Designing a minibinder against a Planctomycetota monooxygenase

The target is a monooxygenase from Planctomycetota, possibly a single domain of it.

Target sequence: MSTSPLTIIAKVIVKSESREELESELFALLEPSRKDPGCVLYDLHQSDEDPNLFLFYETWESKPLWEAHMETPHLKHWRAISEGKIADFELLQMTKK

Starting binder: SEEEVEEKLEKLAEAIVEALRELLKSLGIKVKSIIPQMTPEEEGDKEVYVLWFLITVKYDGETFIIWLDIIVDVEELLKLQ

A model of the two together, with the target as the first chain:
């Protein structure tokens, strides 16, 4: 099992008609995620140029701990309420150099 | 061993990713990304892994995000060469 630190960058572009609802849900992920085992950093950013574009910048102690985070109730809730409301999504798994 | 299981799971996940790409391409669906994930689970007294595939595709100008999971029996996995 890998124990190397992991950086996650997740870009989420929400559909305009859903932004108000999803913005509050995105924000609500922060505190529970920061308490997940292995979470070192979990920050949400909104683009200054496109208010529908959000970016999570996360660092985790290991990939398995990040994978476990993705199965938590707060992440499952996010997936359920965001279904059909996301205009674009991109996720990068990176190693800090 | 854990290392043997992990290696076989990675190979299985890679094979599934390749097969999914070929299938979606044959259907005219543009694949943006397929991200495999694996988590250990227990089903009763049995050890299993759940392989999750986060699939992002574009079709007819729209983006679709698909979560696909496959439950893998560790004992059966170890029988694969």
């Amino acid at each position: 099992m890998s124990t190397s630190p992991l950086t996650i960058i997740a870009k989420v572009i929400v559909k305009s008609e859903s932004r108000e609802e999803l913005e509050s849900e995105l924000f609500a992920l922060l505190e529970p995620s920061r308490k997940d085992p292995g979470c070192v950093l979990y920050d949400l950013h909104q683009s200054d140029e496109d208010p529908n574009l959000f970016l999570f910048y996360e660092t985790w102690e290991s990939k398995p701990l990040w994978e476990a985070h993705m199965e938590t109730p707060h992440l499952k809730h996010w997936r359920a309420i965001s279904e059909g409301k996301i205009a674009d999504f991109e996720l990068l798994q990176m190693t800090k150099k | 061993s854990e290392e043997e299981v992990e290696e076989k799971l990675e190979k299985l996940a890679e094979a599934i990713v390749e097969a999914l790409r070929e299938l979606l391409k044959s259907l005219g669906i543009k694949v943006k990304s397929i991200i495999p994930q694996m988590t250990p689970e227990e089903e009763g007294d049995k050890e299993v892994y759940v392989l999750w595939f986060l699939i992002t595709v574009k079709y007819d100008g729209e983006t679709f995000i698909i979560w696909l999971d496959i439950i893998v029996d560790v004992e059966e996995l170890l029988k694969l060469q």

The starting design is an 81-residue minibinder of helices and strands, and the modelling cannot place it on the target with confidence. All structures and outcomes here come from computation, not from experiment. Each mutant is made from the running best and compared with it, and every change refers to the binder.

Mutant 1. When p.Ile35Leu, p.Leu54Phe and p.Lys58Pro are introduced into the starting design, predicted binding is weakened. Position 35 lies in the binder's first strand, and 54 and 58 in its second. Proline lacks the backbone NH used in strand pairing, a possible liability, but neither design docks convincingly, so contacts offer no explanation.

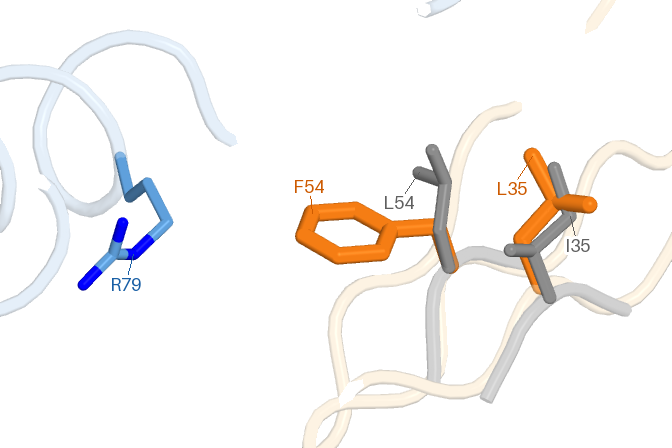
The p.Ile35Leu and p.Leu54Phe changes near target Arg79, with the old binder laid onto the new pose; in all close-ups old side chains are gray, new ones orange and target residues blue. Throughout, dashed lines are the polar contacts of just the one model drawn; a bond that most other predictions lack is treated as absent in the text.

Mutant 2. The affinity prediction for p.Lys32Arg, p.Gln37Arg and p.Leu54Asp is a decline from the running best. The first strand receives two arginines, and the second trades a hydrophobic side chain for a charge. The placement stays uncertain, leaving the cause open.

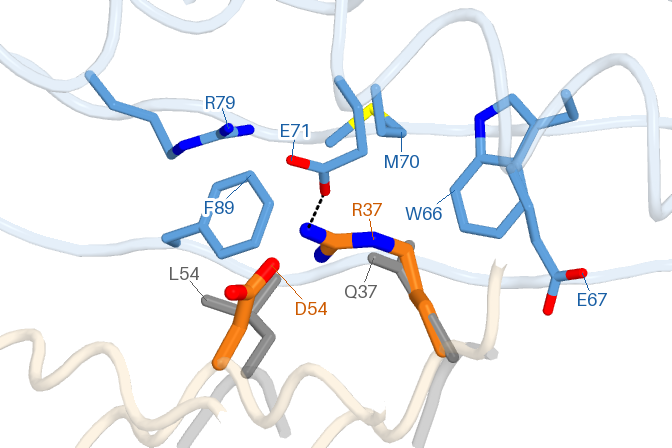
The p.Gln37Arg and p.Leu54Asp changes, with target Trp66, Glu67, Met70, Glu71, Arg79 and Phe89.

Mutant 3. Looking at p.Glu6Asp, p.Lys58Met and p.Thr63Gln, the computed binding verdict is unfavorable. These shorten an acid in the first helix, remove a charge from the second strand and lengthen a polar side chain in the third. Again there is no reliable interface to interpret, and the starting design remains the running best.

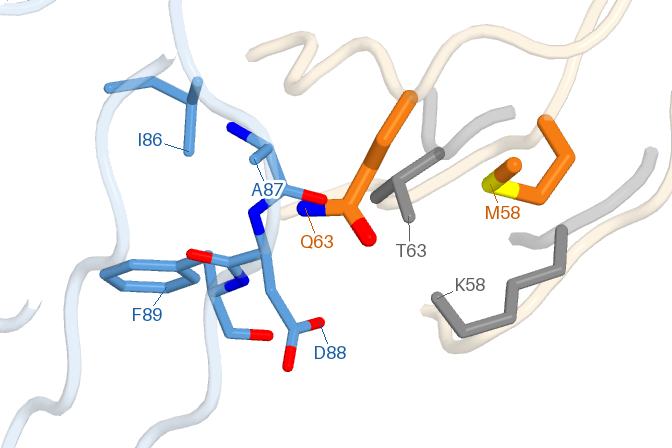
The p.Thr63Gln and p.Lys58Met changes, with target Ile86, Ala87, Asp88 and Phe89.

Mutant 4. Introducing p.Gln37Gly, p.Val50Thr and p.Leu77Phe greatly raises predicted affinity. A credible binding mode appears. The binder's Gly37, in the first strand, grazes target Glu67, and its Thr50, in the second, rests against target Glu71. Phe77, in the binder's second helix, makes no lasting contact. Removing the side chain at 37 may let the sheet approach the target helix, though no change is isolated. All three are carried forward.

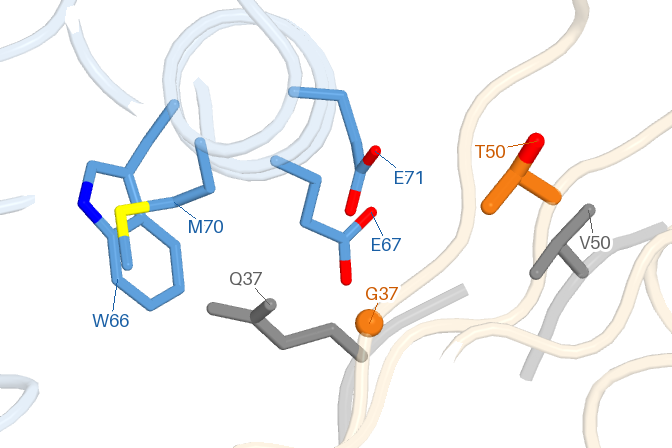
The p.Gln37Gly and p.Val50Thr changes, with target Trp66, Glu67, Met70 and Glu71.

Mutant 5. As a variant of the running best, the combination of p.Ile35Leu, p.Gly37His and p.Thr63Tyr is predicted to be a far weaker binder. The defined placement is lost. In the running best, Ile35 leans on target Leu91, while Thr63 hydrogen-bonds to the backbone of target Ala87 and lies against it and target Asp88. Tyrosine probably cannot make that bond from the same position, and histidine adds bulk where glycine has none.

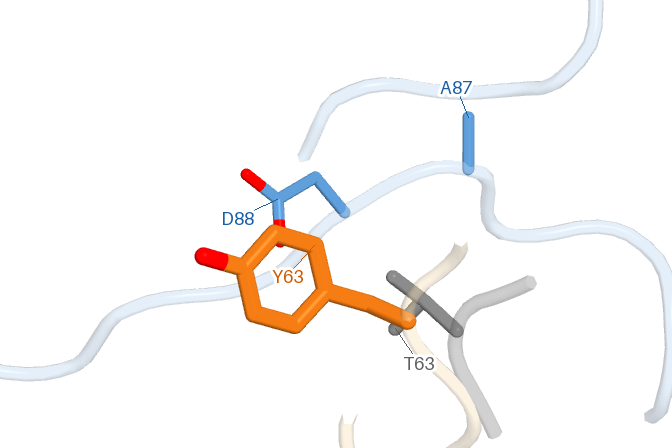
The p.Thr63Tyr change laid onto the earlier design's pose, with target Ala87 and Asp88.

Mutant 6. When p.Glu41Arg, p.Leu54Val and p.Asp69Lys are introduced, modelled binding is sharply weakened. The binder's Glu41 and Asp69 both lie near a like charge, target Glu71, so reversing them looks attractive. Arg41, however, finds no stable partner. Lys69, in the fourth strand, does pair with Glu71, but gives up aspartate's salt bridge to target Arg79 and approaches the positive target Lys76. The shorter Val54 only brushes target Met70 and Phe89, whereas leucine sits firmly on Phe89. Binder Trp52 also loses its hydrogen bond to the backbone of target Glu67. These losses plausibly outweigh the new ion pair.

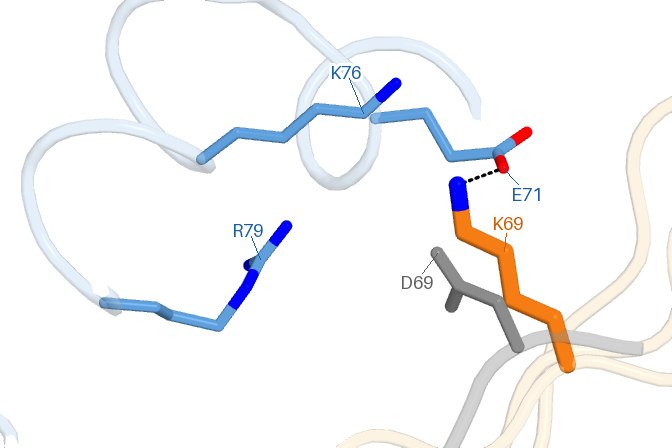
The p.Asp69Lys change, with target Glu71, Lys76 and Arg79.

Mutant 7. The affinity prediction for p.Ala15Lys and p.Thr39Val is an improvement over the running best. Position 15, in the binder's first helix, has no persistent target contact before or after. In the first strand, Val39 lies against target Ala68 and Glu71, just as threonine does. A methyl in place of a hydroxyl may suit the nonpolar alanine, but the contacts themselves do not explain the gain. Both changes are kept.

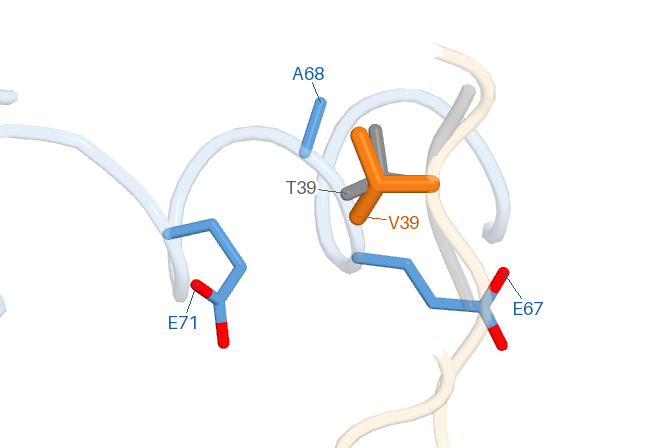
The p.Thr39Val change, with target Glu67, Ala68 and Glu71.

Mutant 8. Looking at p.Glu6Leu, p.Glu10Asn and p.Leu54Phe, the predicted verdict is unfavorable. In the binder's first helix, Leu6 picks up a contact with target Met1, while position 10 stays out of the interface. Phe54 meets target Phe89 as leucine does, so the larger ring gains no new partner. Nothing in these contacts accounts for the decline.

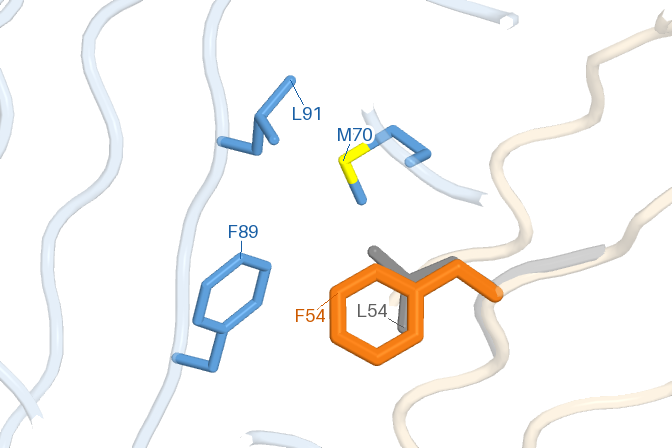
The p.Leu54Phe change, with target Met70, Phe89 and Leu91.

Mutant 9. Introducing p.Ile66Pro, p.Trp67Phe and p.Lys79Ala raises computed affinity. The binder's positions 66, in a loop, and 79, in the second helix, do not engage the target with either residue. In the fourth strand, Phe67 keeps tryptophan's contacts with target Met70 and Arg79 and adds target Glu71. The smaller ring may fit better among these long side chains, though proline could also help by stiffening the loop. The gain comes even though binder Asp69 loses its salt bridge to target Arg79, binder Val39 leaves target Glu71, and binder Thr63 leaves target Asp88. All three changes are carried forward.

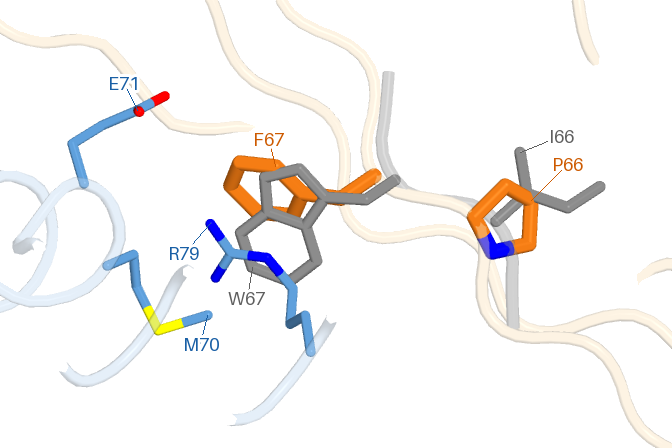
The p.Trp67Phe and p.Ile66Pro changes, with target Met70, Glu71 and Arg79.

Mutant 10. As a variant of the running best, the set p.Glu2Leu, p.Lys32Ser and p.Phe67Asn is expected to be a weaker binder. Binder position 2 makes no regular contact either way. Lys32, in the binder's first strand, forms a salt bridge with target Asp88 and hydrogen-bonds to the backbone of target Phe89; the short, neutral serine does neither. Asn67 retains target Arg79 but lets go of Met70 and Glu71. Either loss could explain the result.

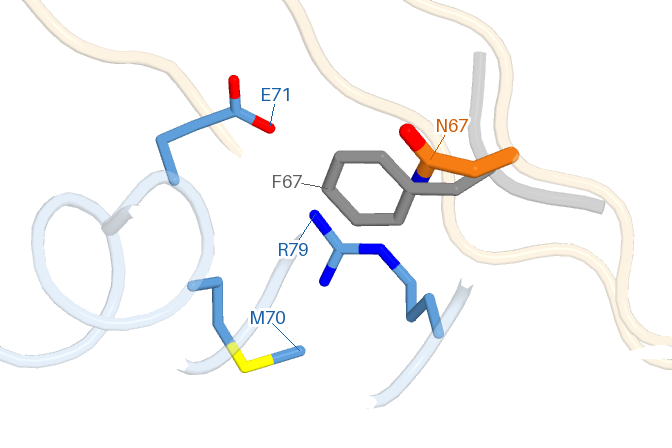
The p.Phe67Asn change, with target Met70, Glu71 and Arg79.

Mutant 11. When p.Thr50Tyr, p.Trp52Leu and p.Glu62Tyr are introduced, predicted binding is much weakened. Trp52, in the binder's second strand, spreads across target Trp66, Glu67, Met70 and Glu71 and hydrogen-bonds to the Glu67 backbone. Leucine, smaller and without a side-chain donor, keeps only Glu71. In the third strand, Tyr62 reduces glutamate's salt bridge with target Lys15 to a glancing touch. Tyr50 merely skims target Glu71, as threonine does at this stage. The lost indole and ion pair are the likely costs.

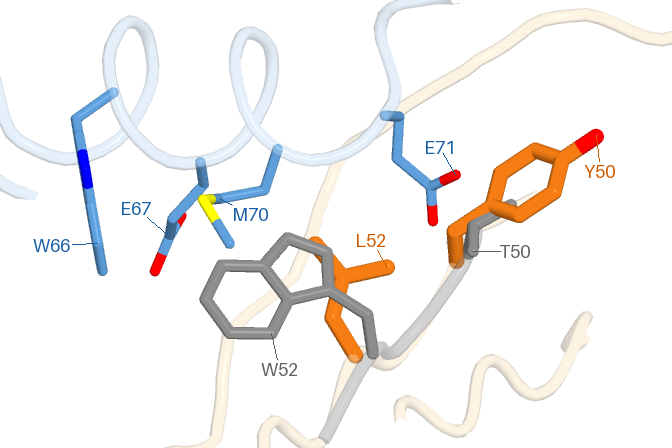
The p.Trp52Leu and p.Thr50Tyr changes, with target Trp66, Glu67, Met70 and Glu71.

Mutant 12. The affinity prediction for p.Met38Asn, p.Trp52Ile and p.Phe67Gln is a steep decline from the running best. The binder no longer settles into a dependable position. Its Met38 has only marginal contact with target Glu67, whereas its Trp52 and Phe67 both cover target Met70 and Glu71. Removing both rings probably strips away much of the packing on that helix.

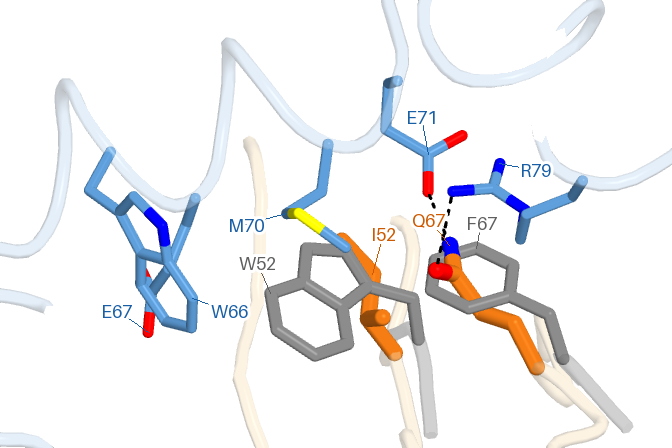
The p.Trp52Ile and p.Phe67Gln changes, with target Trp66, Glu67, Met70, Glu71 and Arg79.

Mutant 13. Looking at p.Gly37His, p.Thr50His and p.Asp69His, the modelled verdict is strongly unfavorable. Unlike glycine, His37 presses against target Glu67, Met70 and Glu71 and hydrogen-bonds to Glu71. His50 and His69 make no sustained contact, although the repulsion between binder position 69 and target Glu71 is gone. Elsewhere, binder Trp52 loses target Trp66, binder Val39 loses target Ala68, and binder Lys32 loses its bond to the target Phe89 backbone. Bulk at 37 may shift the sheet, gaining local contacts at the expense of others.

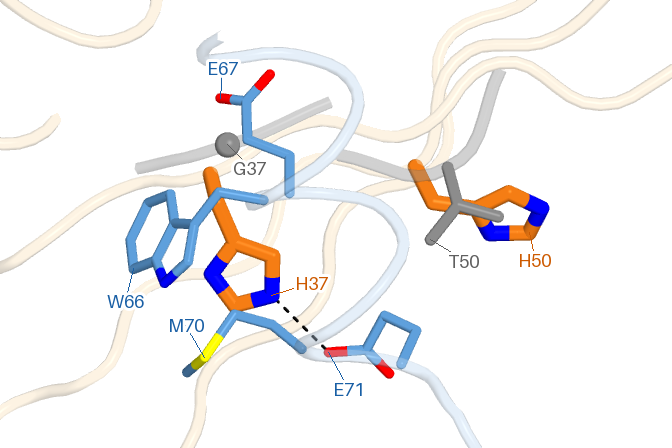
The p.Gly37His and p.Thr50His changes, with target Trp66, Glu67, Met70 and Glu71.

Mutant 14. Introducing p.Lys32Met, p.Gly37Tyr and p.Asp69Lys greatly lowers predicted affinity. No trustworthy binding mode remains. Methionine cannot supply lysine's charge to target Asp88, tyrosine may crowd target Glu67, and reversing the charge near target Glu71 does not rescue the design. The separate effects cannot be untangled.

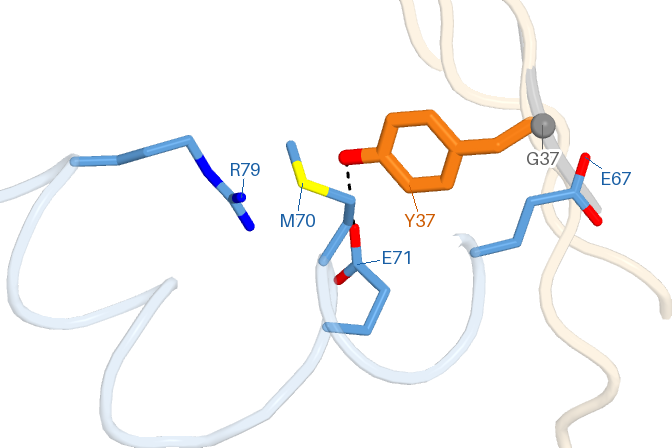
The p.Gly37Tyr change, with target Glu67, Met70, Glu71 and Arg79.

Mutant 15. As a variant of the running best, the set p.Lys32Asp, p.Gly37Ala and p.Leu54Met is computed to be a weaker binder. Ala37 makes fuller contact with target Glu67, and the flexible Met54 reaches target Met70 and Leu91 as well as Phe89. Asp32, however, replaces the salt bridge to target Asp88 with a like-charge encounter and loses the backbone hydrogen bond. Binder Phe67 also slips off target Glu71. The charge reversal is a plausible cause, and could mask a benefit from the other changes.

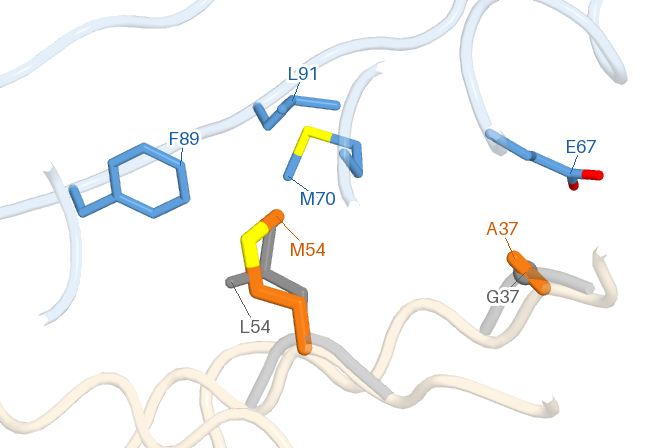
The p.Leu54Met and p.Gly37Ala changes, with target Glu67, Met70, Phe89 and Leu91.

Mutant 16. When p.Pro36Ser, p.Met38Val and p.Trp52Ala are introduced, predicted binding is severely weakened. The binder's first-strand positions 36 and 38 only graze target Glu67, before and after. Ala52 keeps a faint touch on target Glu71, losing the indole's broad packing and hydrogen bond. Binder Ile35 and Val39 gain contacts on the target helix, apparently too little to compensate. This points to the lost tryptophan as the main cost.

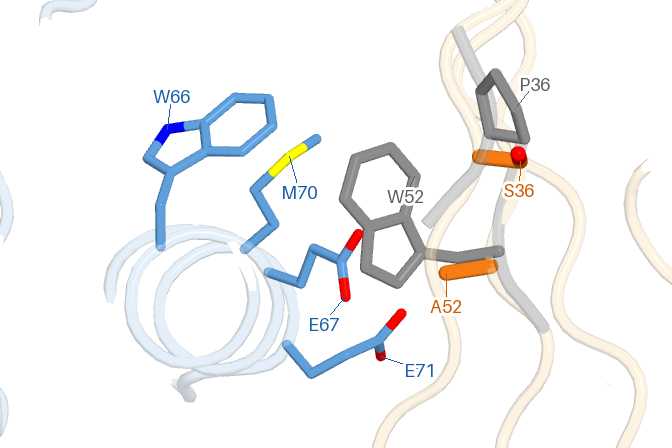
The p.Trp52Ala and p.Pro36Ser changes, with target Trp66, Glu67, Met70 and Glu71.

The best design overall is mutant 9, which also carries the changes of mutants 4 and 7. It has a confidently modelled interface and is predicted to bind far better than the start.

Final binder: SEEEVEEKLEKLAEKIVEALRELLKSLGIKVKSIIPGMVPEEEGDKEVYTLWFLITVKYDGETFIPFLDIIVDVEEFLALQ

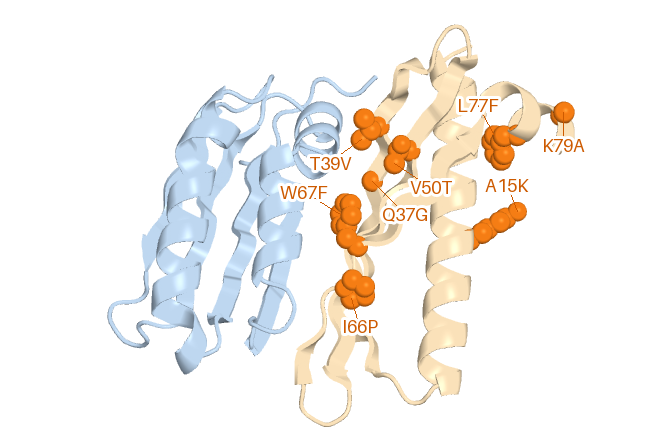
The whole final complex, with the target pale blue, the binder pale orange and side chains that differ from the start as orange spheres.

On the target's helical surface, the predictions favor aromatic side chains: binder Trp52 across target Trp66, Glu67, Met70 and Glu71, with its backbone hydrogen bond, and binder Phe67 against target Met70, Glu71 and Arg79. Beside them they favor glycine at binder position 37 and a compact valine at 39, facing target Ala68.

Along the target's strand, they favor hydrophobic packing by binder Ile35 on Leu91, binder Leu54 on Phe89, and binder Ile65 on Phe89 and the adjacent loop's Ile86. Polar partners complete the interface: binder Lys32 and Lys58 pair with target Asp88, binder Glu62 pairs with target Lys15, and binder Thr63 bonds to the target Ala87 backbone.

The predictions disfavor mutants that shrink binder Trp52, make binder Phe67 polar, put bulk at position 37 or remove the positive charge at 32. Binder Asp69 remains close to the like-charged target Glu71, yet the mutants carrying lysine or histidine there all fare far worse. Because every change is tested alongside others, these preferences are inferences about individual positions.